Scientist: The starting design is a 93-residue minibinder against the UPF0102 protein SAMN03159496_01167 from Hyphomicrobiales.

Target sequence: MTASGSMPEGRQQKRRRAERRGHLSEYWAALYLLMKGYRILALRYRTRLGEVDIVARKKALVVFVEVKARAREGDAIDAVGFGTQRRIKAASEIWISRRRDAHLLSFRYDIIAMLPRRLPRHFPDAF

Starting binder: MSAESREWLENVRRQFREQVRSPADRERIERYYRALVRAADSGDGVEEVRRLAREVRRIRDPHMRRLLRFLFLAVAKVTSSEDIQDAMLDVLA

Computed backbone of the complex, before any changes:
């Protein structure tokens, strides 16, 4: 079902604006990875078993990234709970299973913590 | 925009140019960059920015389309006018 078409035009535009701004952390994290030399393979990769915020690649390394908005460094790491890690790993296994060249690739699970008015913090191999 | 923001955007421009090979594709990146920076600096040109966002969504080459979407996002980050910023984010529609 689409967002309700019963909303007035101005309210639909406000809601779309709010939704876009709600996703900016993931887009900003992806841009940050691009500047570090990664190619972005997927944003918000969804499966029945879970979701990965960003799938990125640098040479033979593929990284599955969880983005933490408005986190302190310690809080970002502590806040990624076991259930979230399990869903990320389940989705990543599906992504890997669909690649013919998976045996030539290495895989890593990272966190990017988005900080207010500062550069993001990137935690490689975070889980 | 600040000198620091301008310098950062120039790095973005250079990195994105390195990810395409043809002179035509590099010129396309330059055209979008100049138009977006002009809009960010002036705070004007909402409709032109929305038109450019629609053009990007229609680009068939997924690599060029993705790069240009990220270019819009990079400039939007340093754009103070909410109307201009919102127009740039239309690239994600």
């Amino acid at each position: 079902m689409t967002a309700s078409g019963s909303m007035p035009e101005g309210r639909q535009q406000k809601r779309r604006r709010a939704e876009r701004r709600g996703h900016l952390s993931e887009y900003w994290a992806a841009l940050y990875l691009l500047m570090k030399g990664y190619r972005i393979l997927a944003l918000r990769y969804r499966t029945r078993l879970g979701e990965v915020d960003i799938v990125a690649r640098k040479k033979a390394l593929v990284v599955f990234v969880e983005v933490k908005a408005r986190a302190r460094e310690g809080d970002a790491i502590d806040a990624v709970g076991f259930g979230t890690q399990r869903r990320i790993k389940a989705a990543s296994e599906i992504w890997i299973s669909r690649r013919r060249d998976a045996h030539l690739l290495s895989f890593r699970y990272d966190i990017i913590a988005m900080l207010p008015r500062r550069l993001p913090r990137h935690f490689p191999d975070a889980f | 925009m600040s000198a620091e923001s301008r310098e950062w955007l120039e790095n973005v421009r250079r990195q994105f140019r390195e990810q395409v090979r043809s002179p035509a594709d590099r010129e396309r990146i330059e055209r979008y960059y100049r138009a977006l920076v002009r809009a960010a600096d002036s705070g004007d040109g909402v409709e032109e920015v929305r038109r450019l966002a629609r053009e990007v969504r229609r680009i068939r080459d997924p690599h060029m389309r993705r790069l240009l979407r990220f270019l819009f996002l990079a400039v939007a980050k340093v754009t103070s006018s909410e109307d201009i910023q919102d127009a740039m984010l239309d690239v994600l529609a």

How does it sit?

Colleague: Binder helices 1 and 4 cover a largely hydrophobic helical face of the target, including Tyr27, Trp28, Leu31, Leu34 and Met35. On binder helix 5, Glu82, Asp86 and Asp90 form salt bridges in the region of target Arg17 and Arg20. All structures and binding effects here are model predictions, with nothing measured.

Scientist: The first round is R50D+H63F+R66S. What happens?

Colleague: The variant is predicted to bind more weakly, with no reliable pose. Binder His63 hydrogen-bonds to target Arg39, and binder Arg66 to the backbone of target Ile40, while binder Arg50 is peripheral. Phenylalanine cannot keep the first bond and serine may be too short for the second, but the effects cannot be separated.

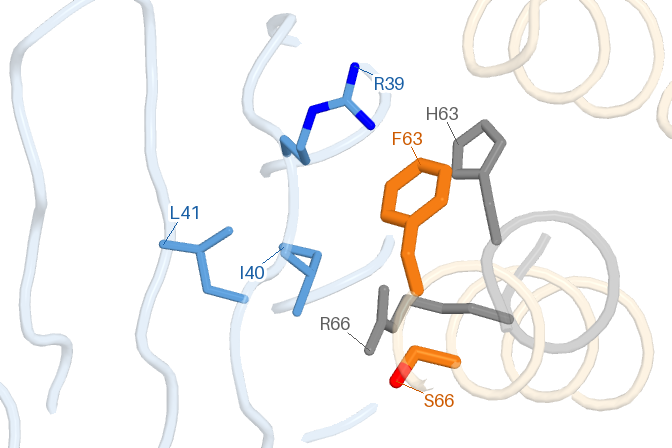
H63F and R66S near target Arg39 and Ile40, with old side chains gray, new ones orange and target residues blue. Each close-up shows one of several predicted models, with close polar atoms joined by dashes; only those that persist from model to model count as bonds in the text.

Scientist: What about V12A+Q19R+L89M?

Colleague: Predicted binding is about unchanged, so the start remains the running best. Binder Ala12 still touches target Met35, and Met89 still touches target Leu24. The longer Arg19 gains packing and a backbone hydrogen bond at target Leu34, but binder Gln85 loses its bond to target Arg21. Gains and losses may cancel.

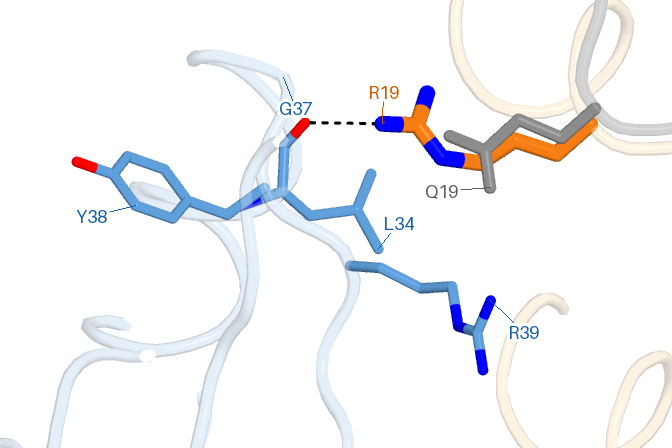
Q19R near target Leu34 and Arg39.

Scientist: And Q85E alone?

Colleague: It is predicted to bind more weakly. Glutamine at this helix 5 position hydrogen-bonds to target Arg21. Glutamate might seem a natural partner for arginine, yet no dependable pose emerges, and the contacts do not explain why.

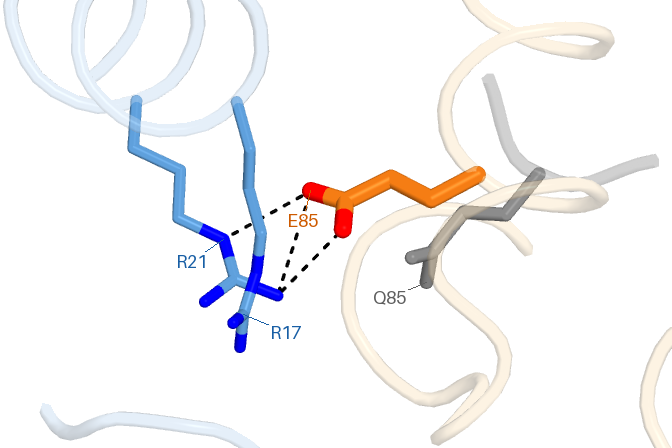
Q85E near target Arg17 and Arg21.

Scientist: How does K77I+D86W+L92A fare?

Colleague: Weaker binding is predicted, and the placement becomes uncertain. In the running best, binder Lys77 lies against target Trp28, Leu92 against target Tyr27, and Asp86 pairs with target Arg17 and Arg20. Tryptophan removes that charge pairing and alanine offers less packing surface; either could contribute.

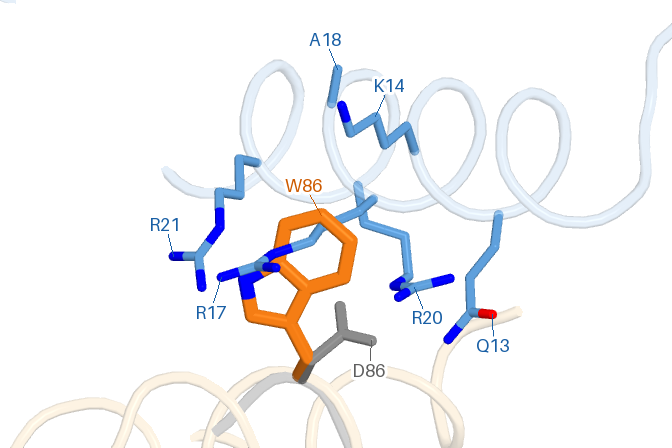
D86W overlaid on the earlier pose, near target Arg17, Arg20 and Arg21.

Scientist: Next is N11F+R66S+K77M.

Colleague: This too is predicted to bind more weakly, without a settled pose. Binder Asn11 only grazes target Met35, and methionine could in principle replace Lys77 against target Trp28. R66S again removes the side chain that bonds to target Ile40, making it a suspect, though it is never tested alone.

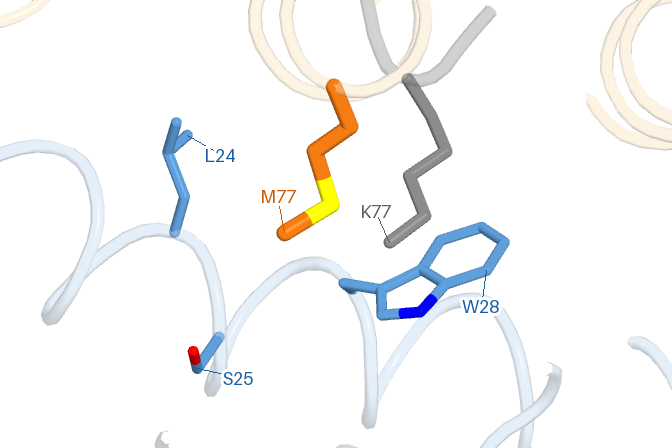
K77M near target Leu24, Ser25 and Trp28.

Scientist: What does Q15R do?

Colleague: It is predicted to bind more tightly and becomes the running best. On binder helix 1, both glutamine and arginine rest against target Met35. The longer side chain may cover the end of that target helix better, but the contacts show no new partner to explain the gain.

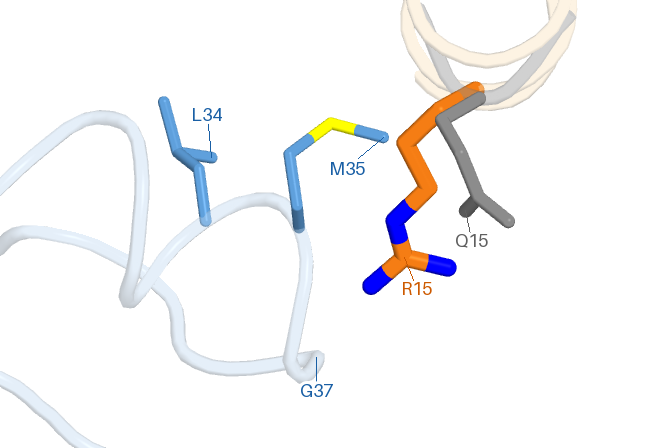
Q15R near target Leu34, Met35 and Gly37.

Scientist: From there, R15E+K77M+D86E?

Colleague: The prediction is much weaker binding, with no trustworthy pose. Glu15 reverses the charge beside target Met35, and Met77 removes the charge beside target Trp28. Glu86 stays acidic, but its extra length may disturb the salt bridges Asp86 makes with target Arg17, Arg20 and Arg21.

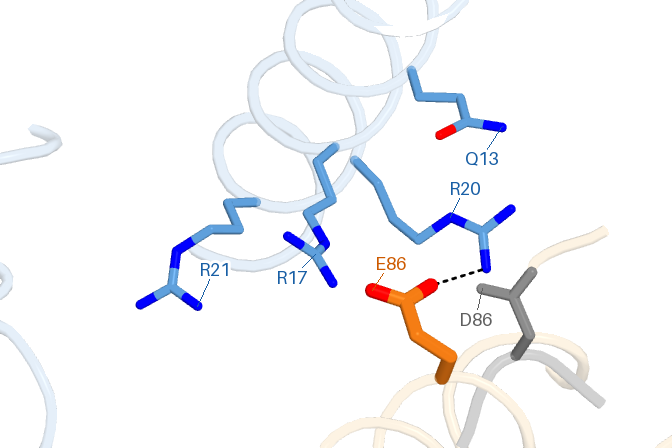
D86E near target Arg17, Arg20 and Arg21.

Scientist: And L73V+K77A+L89S?

Colleague: That combination is predicted to bind more weakly. Binder Val73 adds target Leu24 and Trp28 to its Tyr27 contact, Ala77 still meets target Trp28, and Ser89 keeps target Leu24 while hydrogen-bonding to Arg20. All three side chains shrink, so they may bury less surface despite touching more neighbors.

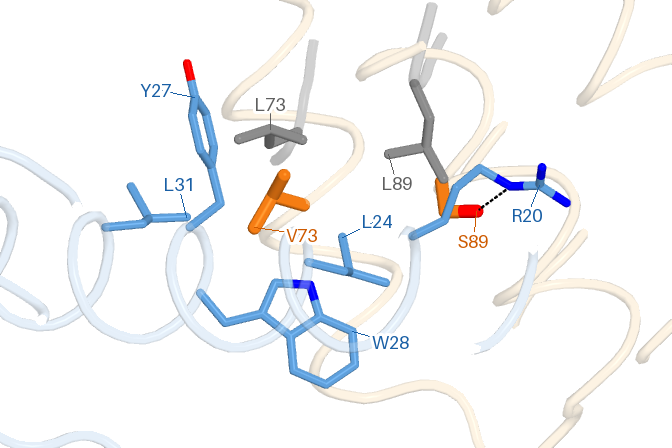
L73V and L89S near target Arg20, Leu24, Tyr27 and Trp28.

Scientist: What comes of V12L+A74T+L89F?

Colleague: It is predicted to bind far more weakly, and its position is unresolved. Binder Val12 meets target Met35, Ala74 skims target Leu31, and Leu89 meets target Leu24. Each replacement is bulkier, so crowding is plausible, though I cannot say where.

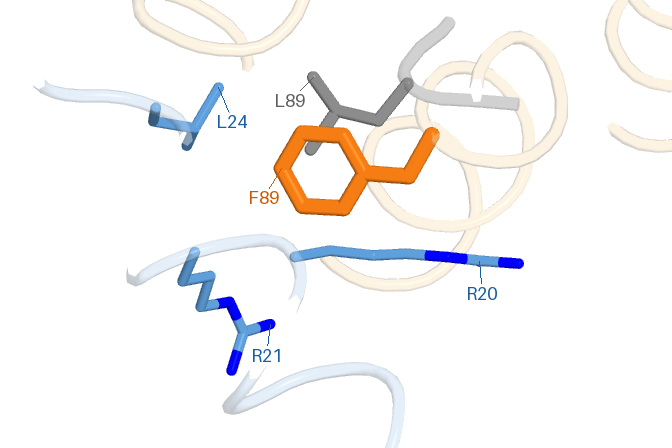
L89F near target Arg20, Arg21 and Leu24.

Scientist: Then F70I+K77Y+D83E?

Colleague: Much tighter binding is predicted, making this the running best. The pose shifts. Binder Phe70 covered target Ala30, Leu31 and Leu34, whereas Ile70 sits on Tyr27 and Leu31. Binder Tyr77 keeps target Trp28, adds Met7 and Arg11, and bonds through its backbone to Lys14. Binder Glu83 gives up the salt bridge to target Arg17, while Arg15 and Gln19 gain packing on target Leu34. A better fit along helix 4 seems plausible, but no edit earns sole credit.

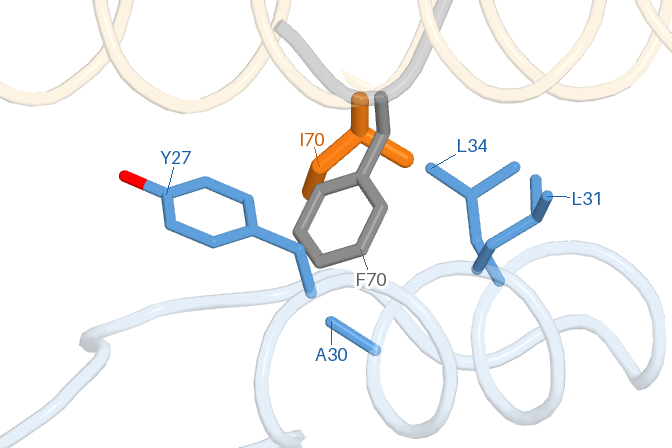
F70I near target Tyr27, Leu31 and Leu34, with the old binder overlaid on the new pose.

Scientist: How about A76Q+Y77M+Q85G?

Colleague: This is predicted to bind much more weakly, with no clear pose. Methionine removes the binder's aromatic ring beside target Trp28. Glycine removes Gln85's hydrogen bond to target Arg17 and may loosen helix 5. Glutamine adds bulk where binder Ala76 bonds through its backbone to target Lys14.

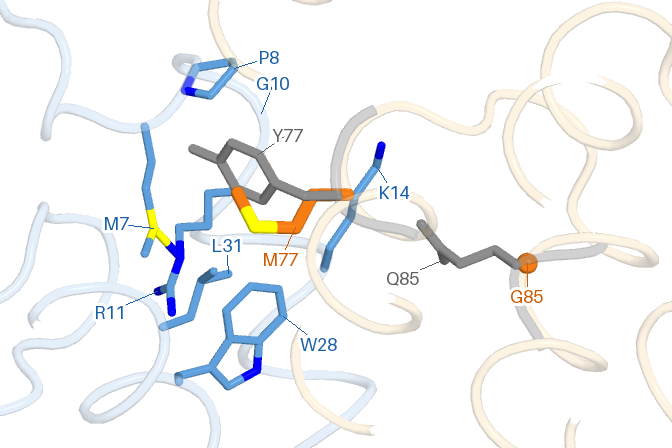
Y77M and Q85G overlaid on the earlier pose, near target Met7, Arg11, Lys14 and Trp28.

Scientist: What about W8M by itself?

Colleague: Binding is predicted to be far weaker. Binder Trp8 packs against target Met7 and Met35, whereas Met8 finds no lasting contact and the pose moves. In this setting, the broad ring appears to help anchor helix 1.

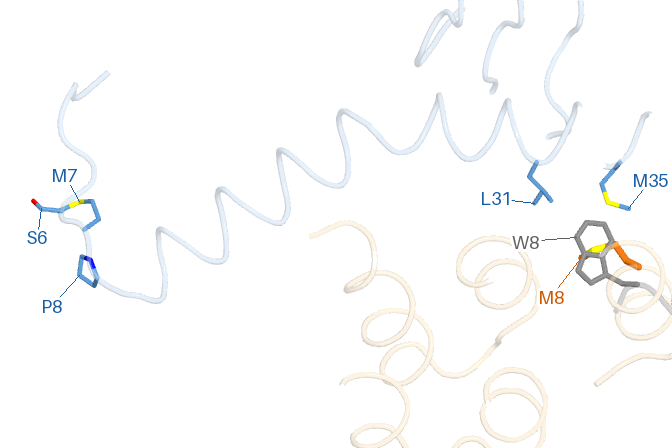
W8M near target Met7, Leu31 and Met35.

Scientist: And H63E?

Colleague: The model predicts much weaker binding. Binder His63 only brushes target Ile40, while Glu63 holds no contact and the binder shifts. Losing so slight a contact hardly explains so large an effect.

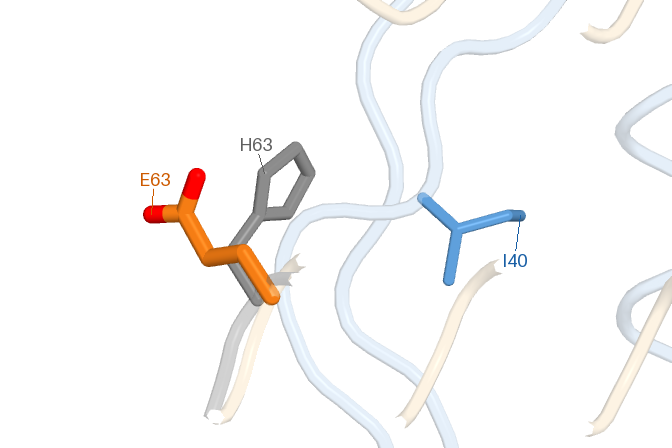
H63E near target Ile40.

Scientist: What does A74D give?

Colleague: It is predicted to bind far more weakly, with no credible pose. Binder Ala74 sits against target Leu31. Aspartate probably forces a larger, charged group onto a hydrophobic surface, where nothing compensates for its lost water.

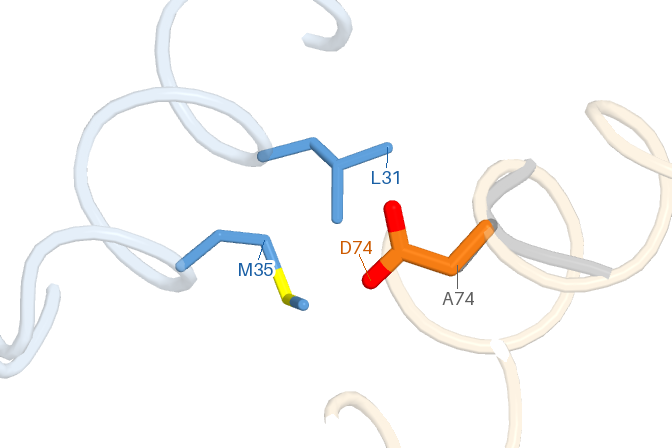
A74D overlaid on the earlier pose, near target Leu31 and Met35.

Scientist: Next, F16W+Q19H+Q85H.

Colleague: Much weaker binding is predicted, and the docking is uncertain. Binder Phe16 rests on target Leu34, where tryptophan may be too large. Binder Gln19 hydrogen-bonds to the backbone of target Tyr38 and Ile40, and Gln85 to target Arg17. Stiffer histidines may not reproduce those bonds.

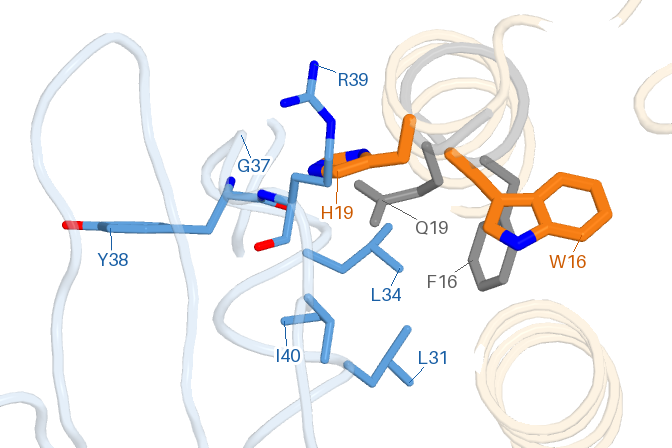
Q19H and F16W overlaid on the earlier pose, near target Leu34, Tyr38 and Ile40.

Scientist: And S5N+W8M+A74G?

Colleague: It is predicted to bind more tightly and takes over as the running best. The pose shifts, and binder Met8 nestles among target Trp28, Leu31, Tyr32, Met35 and Leu119. Binder Asn5 reaches target Trp28, which Ser5 did not, while Gly74 only skims Leu31 and its neighbors. Binder Glu4, Leu9 and Asn11 gain contacts, although Gln19 and Arg66 lose some. Since W8M alone is predicted to weaken binding, its value depends on its companions; perhaps glycine makes room for helix 1 to settle differently.

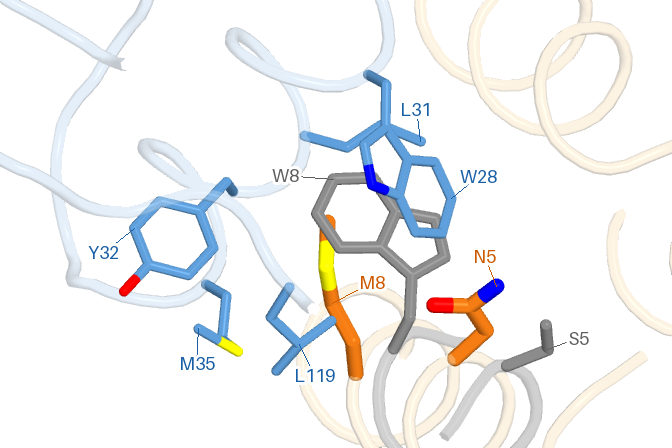
W8M and S5N near target Trp28, Met35 and Leu119, with the old binder overlaid on the new pose.

Scientist: What follows from R15M+Y77L+A93V?

Colleague: The variant is predicted to bind much more weakly and has no firm pose. Methionine cannot make binder Arg15's side-chain hydrogen bond to the backbone of target Met35. Leucine offers less surface than binder Tyr77, which now spans target Leu24, Ser25, Trp28 and Met114. Binder Ala93 bonds to target Arg20 through its backbone, which valine could retain, so the other edits look likelier causes.

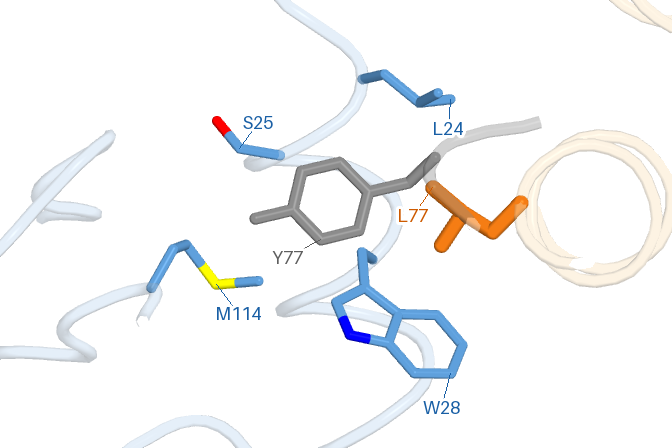
Y77L near target Leu24, Ser25, Trp28 and Met114.

Scientist: And Q85L+L92D+A93E?

Colleague: Far weaker binding is predicted. Binder Asp92 still touches target Arg20, and Glu93 gains a salt bridge to it, but Leu85 loses glutamine's contacts with target Arg21 and Leu24. The pose shifts, taking binder Glu4 off target Leu119, and Asn5 and Met8 off target Trp28. The new salt bridge, and gains at binder Gln19 and His63, apparently cannot offset that.

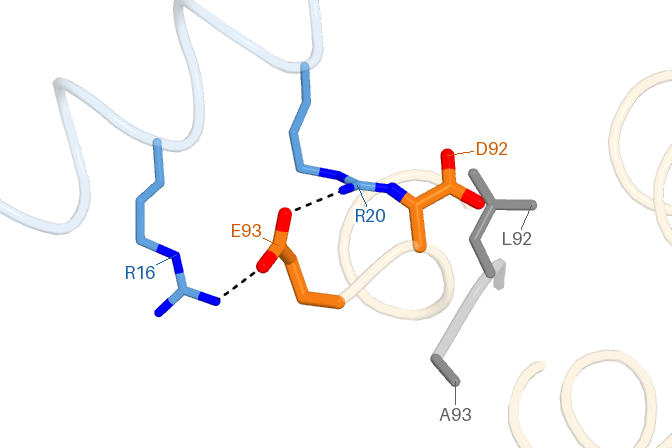
L92D and A93E near target Arg16 and Arg20.

Scientist: Which design is best overall?

Colleague: The one carrying S5N+W8M+Q15R+F70I+A74G+K77Y+D83E. It is predicted to bind much more tightly than the start, and its interface is modelled with confidence.

Final binder: MSAENREMLENVRRRFREQVRSPADRERIERYYRALVRAADSGDGVEEVRRLAREVRRIRDPHMRRLLRILFLGVAYVTSSEEIQDAMLDVLA

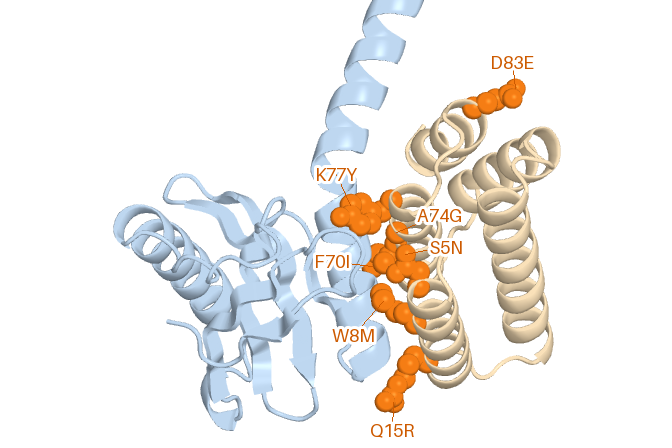
The final complex, with the target pale blue, the binder pale orange and side chains that differ from the start as orange spheres.

Scientist: So what does this target want?

Colleague: The predictions favor close hydrophobic coverage of target Leu24, Tyr27, Trp28, Leu31, Leu34 and Met35. Binder Met8, Val12, Phe16, Ile70, Leu73 and aromatic Tyr77 supply it, with Met8 favored only alongside Asn5 and Gly74. Binder position 74 does best small and uncharged, and Arg15 suits the helix end at target Met35.

At target Arg17, Arg20 and Arg21, they favor binder Gln85 for hydrogen bonding, Asp86 and Asp90 for salt bridges, and Leu89 for packing, though several of these preferences rest on combined edits or contacts alone. They argue against acids at binder positions 63, 74 and 85, against shrinking or enlarging several packing residues at once, and against trading coverage of target Trp28 for a salt bridge at the edge.